Engineer: The target is a DUF2845 domain-containing protein from Alphaproteobacteria, possibly just one domain of it, and the binder is an antibody Fv.

Target: MQITVVALMCHTLASIPQPVCREEIVVKDEMPMQACMLSQPAIADWKRRSIFSGDQWKVSRIKCVPGDYVVKGAI

Starting design: VH: QVQLVQSGAEVKKPGASVKVSCKASGYSSDIFTISWVRQAPGQGLEWMGWISPSDGDTSYNQKLQGRVTMTTDTSTSTAYMELRSLRSDDTAVYYCARSGFILPYNLLYWGQGTLVTVSS VL: DIVMTQSPDSLAVSLGERATINCKSSQSLYNSSYKMNALTWYQQKPGQPPKLLIYWASYRASGVPDRFSGSGSGTDFTLTISSLQAEDVAVYYCQSGLYDPQTFGQGTKLEIK

Here is the predicted structure of the unmutated complex.
């Protein structure tokens, strides 16, 4: 099925204990839901090649959504 | 929409080389492996190898005896397959195919195929 | 190398009847990272490139009719068409996706009886 892979990317600031987080669309592609739920290695590879490659960025959560997804905070 | 468009048919003599192109559109092309598969007339599918555009890594079918080279040009979203020292049994339709995100061996999208005829 | 063996080599089935194609691998296709079997089925109609039907042994690709199903595990896999239609005339290939070199079955030609 077509699945949108969404990563909750969180940035830690040394002066503030609460992380700042935003949702990012990693990919929308054909995959089984079960494979998407085990996709941490593919997500880590994607992170390394993205603007989120720095150690200040963490993948807090992965969402696997059938079909389209509108990221939160896109205002 | 994901689309793979291949270069046109070619006629070659034994001993020559052929280079087939595969232009990708409708997705970010640098994270997906491109595989090449050929099919001789009336025969089954034979995997030739794959290339990863992001790092240039490749894997080739050893039965091709080092006669194949796969490359990419990320600026044009195009993958290439070159087969050298052509023989008559290299006559086939050559396909490019894009992998899925999770596992590079599932060939989700296929080019239209390129007929390469090797005759003396 | 993983050897993929399909049976039968050719098959004739009446419209509306069930078609069954078997694929056997020389070693287990279980992928421990994804906890699924790395077995893919393709359909190739005359004059066309192959088309993905089933991946990970049992998952239908988007746009594939639900009359197509895949089953099996380890070394033994089955493609089933529950009610054959005229448009299903094709050659069907299984493929191992476990590691390189990637290998295809020899193909099974499906015809209308």
């Amino acid at each position: 099925m077509q699945i949108t892979v969404v990563a909750l990317m969180c940035h830690t600031l040394a002066s503030i204990p609460q992380p700042v987080c935003r949702e990012e669309i990693v990919v929308k592609d054909e995959m089984p839901m079960q494979a998407c739920m085990l996709s941490q290695p593919a997500i880590a590879d994607w992170k390394r090649r993205s603007i989120f490659s720095g150690d200040q960025w963490k993948v807090s959560r992965i969402k696997c959504v059938p079909g389209d997804y509108v990221v939160k905070g896109a205002i | 929409q994901v689309q793979l468009v291949q270069s046109g048919a070619e006629v070659k003599k034994p001993g020559a080389s052929v280079k087939v192109s595969c232009k990708a559109s409708g997705y970010s092309s640098d994270i997906f492996t491109i595989s090449w598969v050929r099919q001789a007339p009336g025969q089954g599918l034979e995997w030739m190898g794959w290339i990863s555009p992001s790092d240039g890594d490749t894997s080739y079918n050893q039965k091709l005896q080092g006669r194949v080279t796969m490359t990419t040009d990320t600026s044009t979203s195009t993958a290439y397959m070159e087969l050298r020292s052509l023989r008559s049994d290299d006559t086939a339709v050559y396909y490019c195919a894009r992998s899925g995100f999770i596992l590079p061996y599932n060939l989700l999208y296929w080019g239209q195929g390129t007929l390469v005829t090797v005759s003396s | 190398d993983i050897v993929m063996t399909q049976s039968p080599d050719s098959l004739a089935v009446s419209l509306g009847e069930r078609a069954t194609i078997n694929c056997k691998s020389s070693q287990s296709l279980y992928n421990s990272s994804y906890k699924m079997n790395a077995l893919t089925w393709y359909q190739q109609k005359p004059g066309q490139p192959p088309k993905l039907l089933i991946y990970w042994a049992s998952y239908r690709a988007s746009g594939v009719p639900d009359r197509f199903s895949g089953s099996g595990s380890g070394t033994d896999f089955t493609l089933t068409i529950s009610s054959l239609q005229a448009e299903d005339v094709a050659v069907y290939y299984c493929q191992s996706g476990l590691y390189d070199p990637q290998t295809f079955g020899q193909g099974t030609k499906l015809e209308i009886k």

Where is the site?

Analyst: It spans strands and helices. The target's strands supply hydrophobic V26, V27 and M31 and acidic D29 and E30. Its P32 lies in a loop, and its helical surface runs from Q34 to R49. I call the antibody's heavy and light chains HC and LC, each numbered sequentially. All structures and outcomes here are computed, and none is measured.

Engineer: How does HC R98D + G100H, in CDR-H3, fare?

Analyst: It is a poorer predicted binder. In the starting design, HC R98 forms a salt bridge with target D29, which HC G100 only grazes. The mutant cannot be placed reliably, so its contacts are unknown. Putting an acid where a positive charge faces D29 plausibly hurts, but the histidine may share the blame.

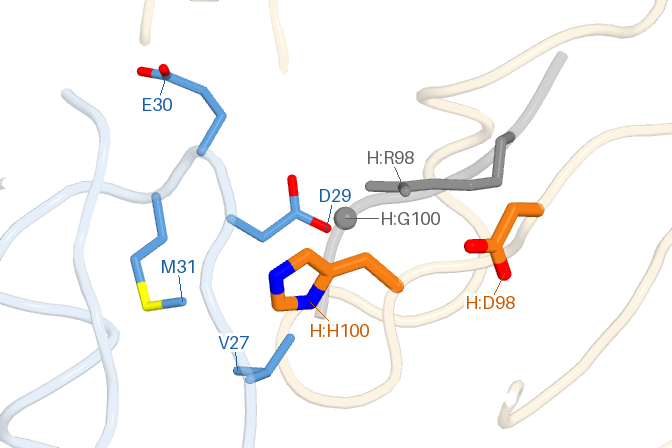
HC R98D + G100H near target V27, D29, E30 and M31, with old side chains gray, new ones orange and target residues blue. Only one of the repeated predictions is pictured each time, with dashes for its possible hydrogen bonds; the description keeps to bonds found in a majority of the models.

Engineer: And HC G100P alone?

Analyst: That is also a predicted loss, so the starting design remains the working design. Glycine sits at the edge of target D29, and with proline no dependable arrangement emerges. Proline restricts the backbone and lacks an amide hydrogen, so it may distort the loop where neighbouring HC F101 makes a backbone hydrogen bond to D29.

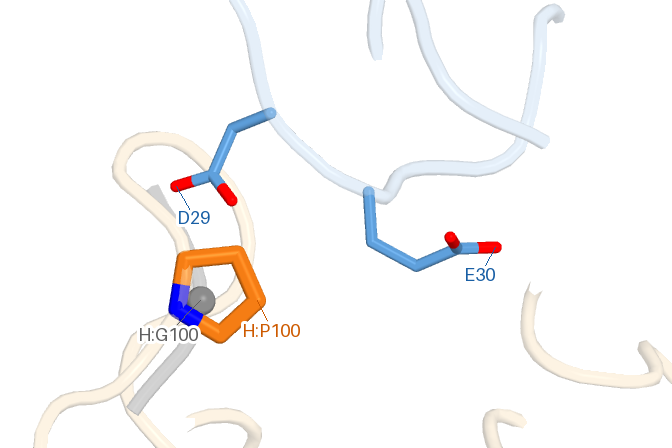
HC G100P beside target D29 and E30.

Engineer: What about HC S52R + G100L?

Analyst: This mutant is a better predicted binder and becomes the working design. HC L100 rests against target E30, where glycine offers no side chain. In CDR-H2, HC S52 has no steady partner, while arginine lies against target R49 despite their like charges. HC F101 also shifts its packing from target M31 and I43 to D29 and W46. Added packing may outweigh the repulsion, though neither mutation can be credited alone.

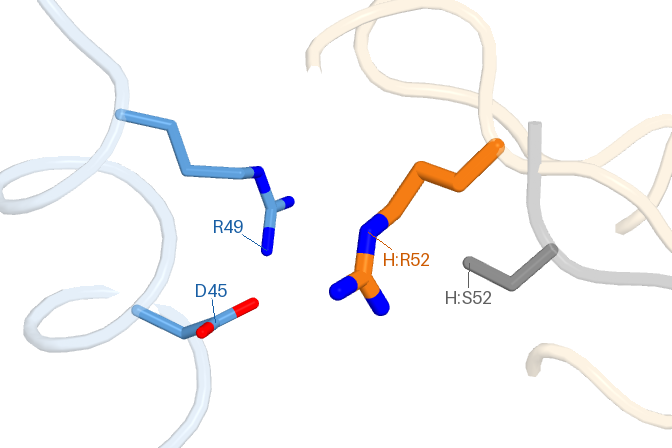
HC S52R with target D45 and R49.

Engineer: What does HC L103N do in CDR-H3?

Analyst: It gives a predicted gain and is carried forward. The leucine touches target P32, whereas asparagine has no lasting contact. Meanwhile HC F101 regains target I43, and LC Y34 picks up target S39. Giving up the leucine may let the surrounding loops settle better against the helical surface.

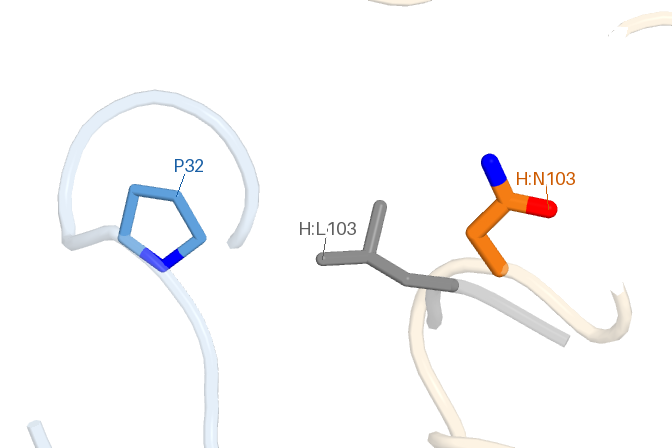
HC L103N near target P32.

Engineer: How about HC D57R + I102L?

Analyst: Predicted binding is about the same, and neither is kept. HC position 57, in CDR-H2, has no steady target contact with either charge. In CDR-H3, HC I102 covers target M31, A35 and S39, while leucine keeps only M31 and A35. HC R52 gains a salt bridge to target D45, with no net benefit.

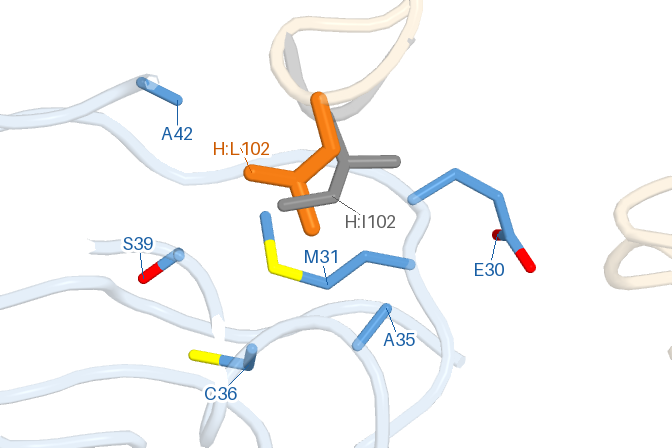
HC I102L among target M31, A35, S39 and their neighbours.

Engineer: And LC K35Y + R60K?

Analyst: The prediction hardly moves, so the working design stays. In CDR-L1, the tyrosine reaches target L38, which LC K35 does not steadily touch, but LC Y34 loses target S39. Those changes may cancel. LC position 60, in CDR-L2, only brushes target E30 with either basic residue.

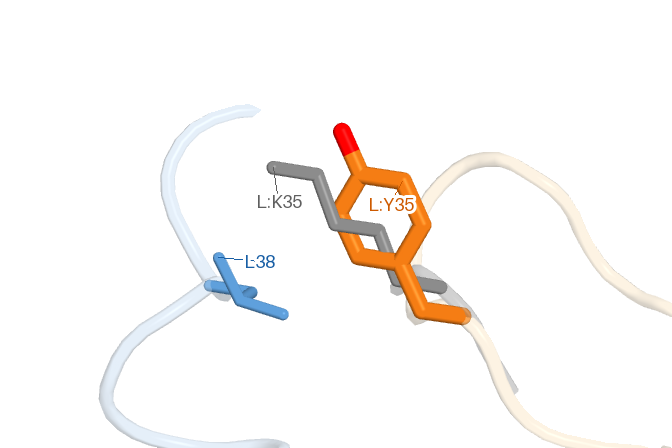
LC K35Y beside target L38.

Engineer: What happens with HC F32T + HC R52E + LC W56V?

Analyst: It is a far poorer predicted binder and is dropped. In the working design, HC F32 in CDR-H1 lies on target V27 and D29, HC R52 on target R49, and LC W56 in CDR-L2 on target P32. The mutant has no trustworthy placement. Replacing both aromatics with small branched residues probably strips away useful surface, but that cannot be separated from the charge reversal.

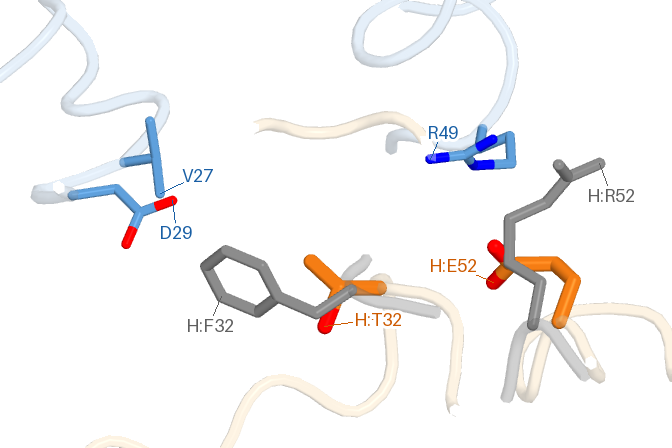
HC F32T + R52E, laid onto the earlier design's pose, with target V27, D29 and R49.

Engineer: What about LC S62Q, in CDR-L2?

Analyst: It is level in predicted binding and is not adopted. Serine hydrogen bonds to target E30 through both side chain and backbone. Glutamine keeps the backbone bond and turns its longer side chain to the backbone of target Q2, apparently an even trade. LC K35 and M36 also gain packing on target L38 and Q34, respectively.

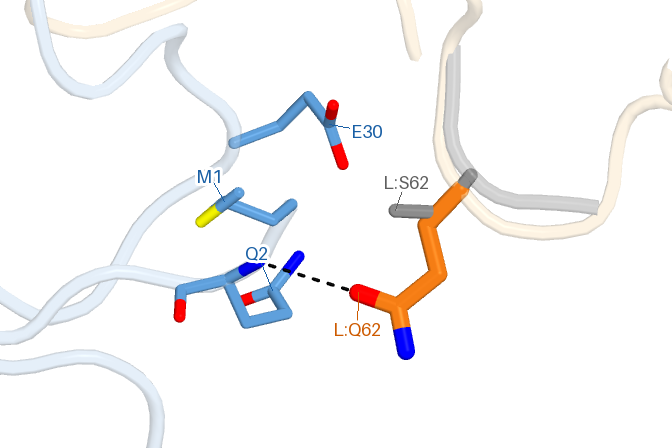
LC S62Q with target M1, Q2 and E30.

Engineer: And HC F101M, in CDR-H3?

Analyst: That brings a large predicted loss, so phenylalanine stays. It bridges the target's strand residues V26, V27 and D29 and its helical A42, I43 and W46. Methionine keeps V26, V27, A42 and the backbone hydrogen bond to D29, but loses the remaining packing. New LC contacts with target M1, P32 and Q34 do not compensate. The pocket seems to need a broad, rigid ring more than hydrophobicity alone.

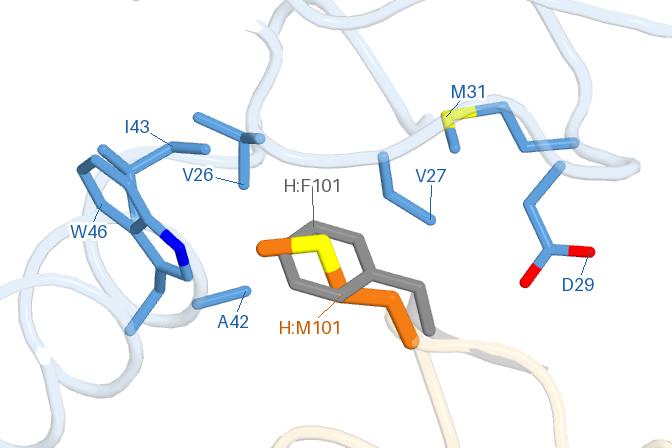
HC F101M among target V26, V27, D29, A42, I43 and W46.

Engineer: How does HC I102S fare?

Analyst: It is a poorer predicted binder and is set aside. Isoleucine sits against target M31, A35 and S39, while serine merely skims E30, M31 and A35. HC F101 also trades target W46 for M31. A small polar residue probably leaves this largely nonpolar patch underfilled, and a salt bridge gained between HC D55 and target R49 does not rescue it.

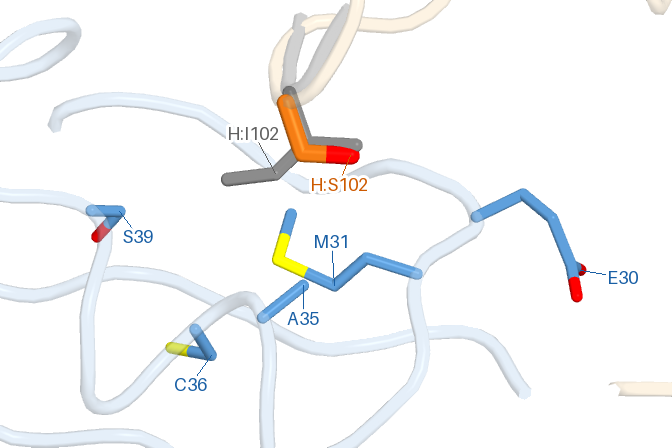
HC I102S near target E30, M31, A35 and S39.

Engineer: What about HC S29F + HC I102L + LC S33T?

Analyst: This is a predicted gain, and all three enter the working design. HC position 29, in CDR-H1, has no steady contact before or after. HC L102 meets the same target M31, A35 and S39 as isoleucine, and LC position 33, in CDR-L1, still just grazes target L38 and P41. Elsewhere, HC I31 loses target W46 and LC Y34 loses target S39. The contacts do not explain the gain, and no single mutation earns the credit.

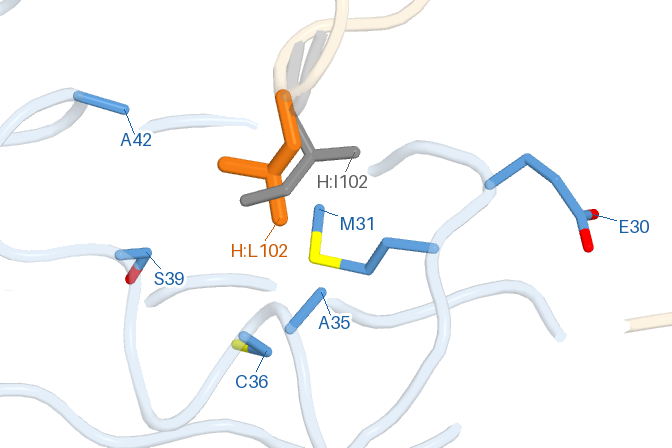
HC I102L with target M31, A35, S39 and nearby residues.

Engineer: And HC S99G, in CDR-H3?

Analyst: The mutant is a better predicted binder and becomes the working design. Serine makes only glancing contact with target D29, and glycine makes none that persists. No new contact accounts for the result, though glycine's backbone freedom might ease the loop into its bound shape.

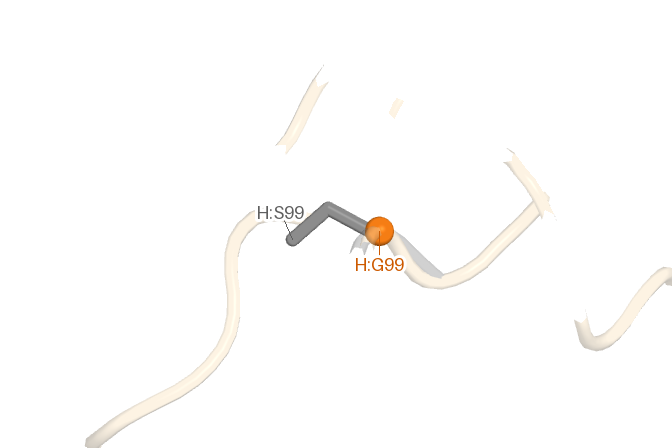
HC S99G, with no target residue close enough to be drawn.

Engineer: What does HC F101R do?

Analyst: It gives a predicted loss and is not kept. Arginine retains packing on target V27 and D29 and the backbone bond to D29. It adds a salt bridge to target D45 and a hydrogen bond to the backbone of target A42. However, the ring's packing on target V26, A42, I43 and W46 disappears, and HC R52 stops packing against target R49. The polar contacts seem to repay only part of that cost.

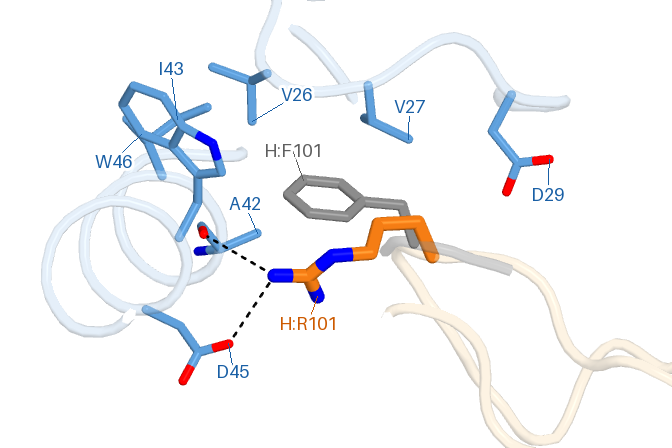
HC F101R among target V26, V27, D29, A42, I43, D45 and W46.

Engineer: How about HC S54A, in CDR-H2?

Analyst: Predicted binding is essentially unchanged, and serine stays. It lies against target R49 and hydrogen bonds to it, whereas alanine scarcely reaches it. LC K35 gains contact with target L38. The hydrogen bond appears dispensable, perhaps because water can replace it.

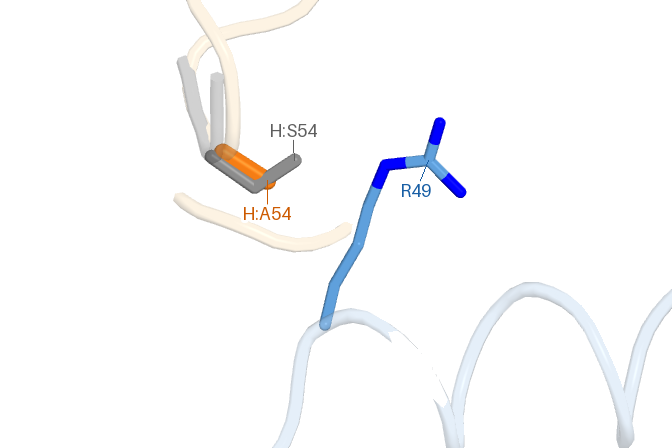
HC S54A beside target R49.

Engineer: And LC A61F, in CDR-L2?

Analyst: It is neither a predicted gain nor a loss, so it is left out. Phenylalanine presses against target E30, which alanine only brushes, but LC S62 loses its hydrogen bonds to E30. The added packing seems to be offset by the lost polar contacts.

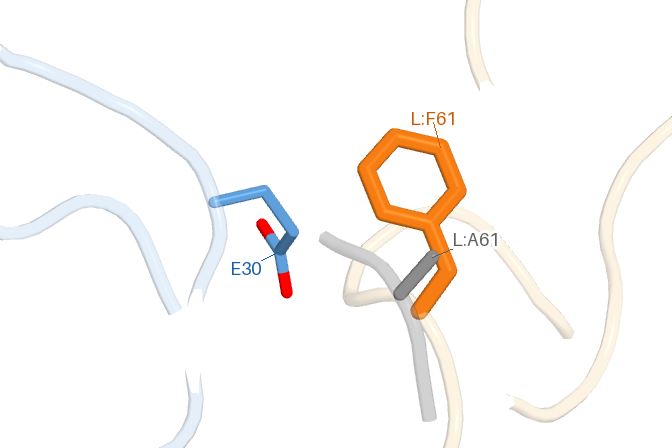
LC A61F beside target E30.

Engineer: What happens with HC S54A + HC L107P + LC A61F?

Analyst: That mutant is a poorer predicted binder, and the working design stands. HC A54 touches target R49 without serine's hydrogen bond, and LC F61 again lies on target E30. HC position 107, in CDR-H3, has no steady contact either way, yet HC F101 loses target W46 and HC L108 loses target E30. Since the other two mutations are neutral singly, proline reshaping the loop is the likeliest cause, though a combined effect is possible.

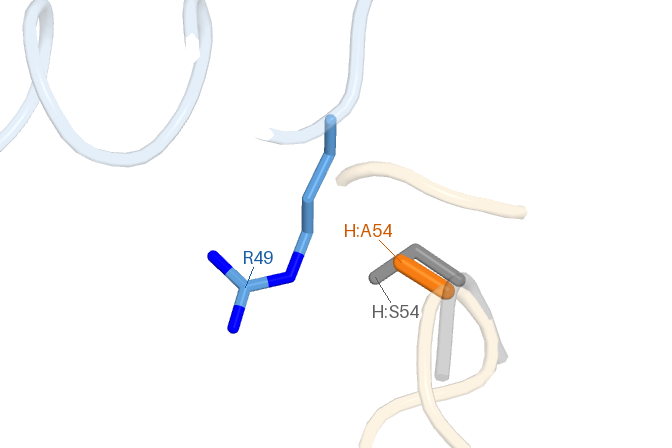
HC S54A with target R49.

Engineer: Which design is best overall?

Analyst: The working design, carrying HC S29F + S52R + S99G + G100L + I102L + L103N and LC S33T. It is a far better predicted binder than the start, with a confidently modelled interface.

Final design: VH: QVQLVQSGAEVKKPGASVKVSCKASGYSFDIFTISWVRQAPGQGLEWMGWIRPSDGDTSYNQKLQGRVTMTTDTSTSTAYMELRSLRSDDTAVYYCARGLFLNPYNLLYWGQGTLVTVSS VL: DIVMTQSPDSLAVSLGERATINCKSSQSLYNSTYKMNALTWYQQKPGQPPKLLIYWASYRASGVPDRFSGSGSGTDFTLTISSLQAEDVAVYYCQSGLYDPQTFGQGTKLEIK

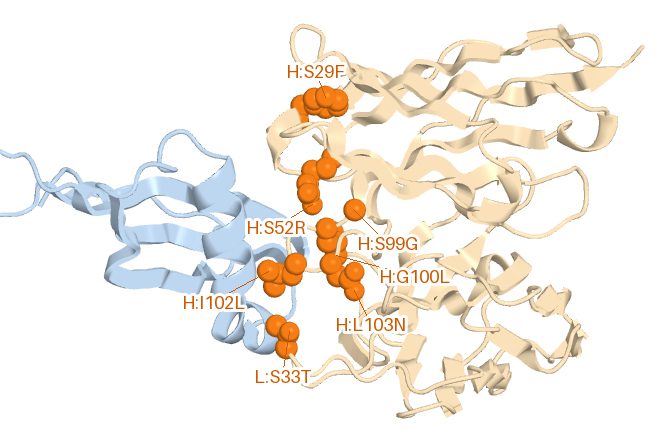
The whole final complex, with the target pale blue, the binder pale orange and side chains that differ from the start as orange spheres.

Engineer: So what does this target want from a binder?

Analyst: The predictions favor a CDR-H3 that fills the hydrophobic surface between strand and helix. That means phenylalanine at HC 101, reaching from target V26 and V27 to I43 and W46, and leucine or isoleucine at HC 102 over target M31, A35 and S39. Glycine at HC 99 and asparagine at HC 103 are favored without steady contacts of their own, possibly through loop shape.

Around that core, the favored design pairs HC R98 with target D29 and surrounds target E30 with HC L100 and L108 and hydrogen bonds from LC Y55 and S62. Aromatic HC F32 covers target V27, and LC Y55, W56 and Y59 cover target P32, although their separate contributions are not established.

The predictions argue against methionine or arginine at HC 101, a small polar residue at HC 102, and proline at HC 100 and probably HC 107. Combined mutants also suggest caution about reversing the charge of HC R98 or shrinking the flanking aromatics. Exchanging one contact for another at HC 54, LC 61 or LC 62 makes little predicted difference.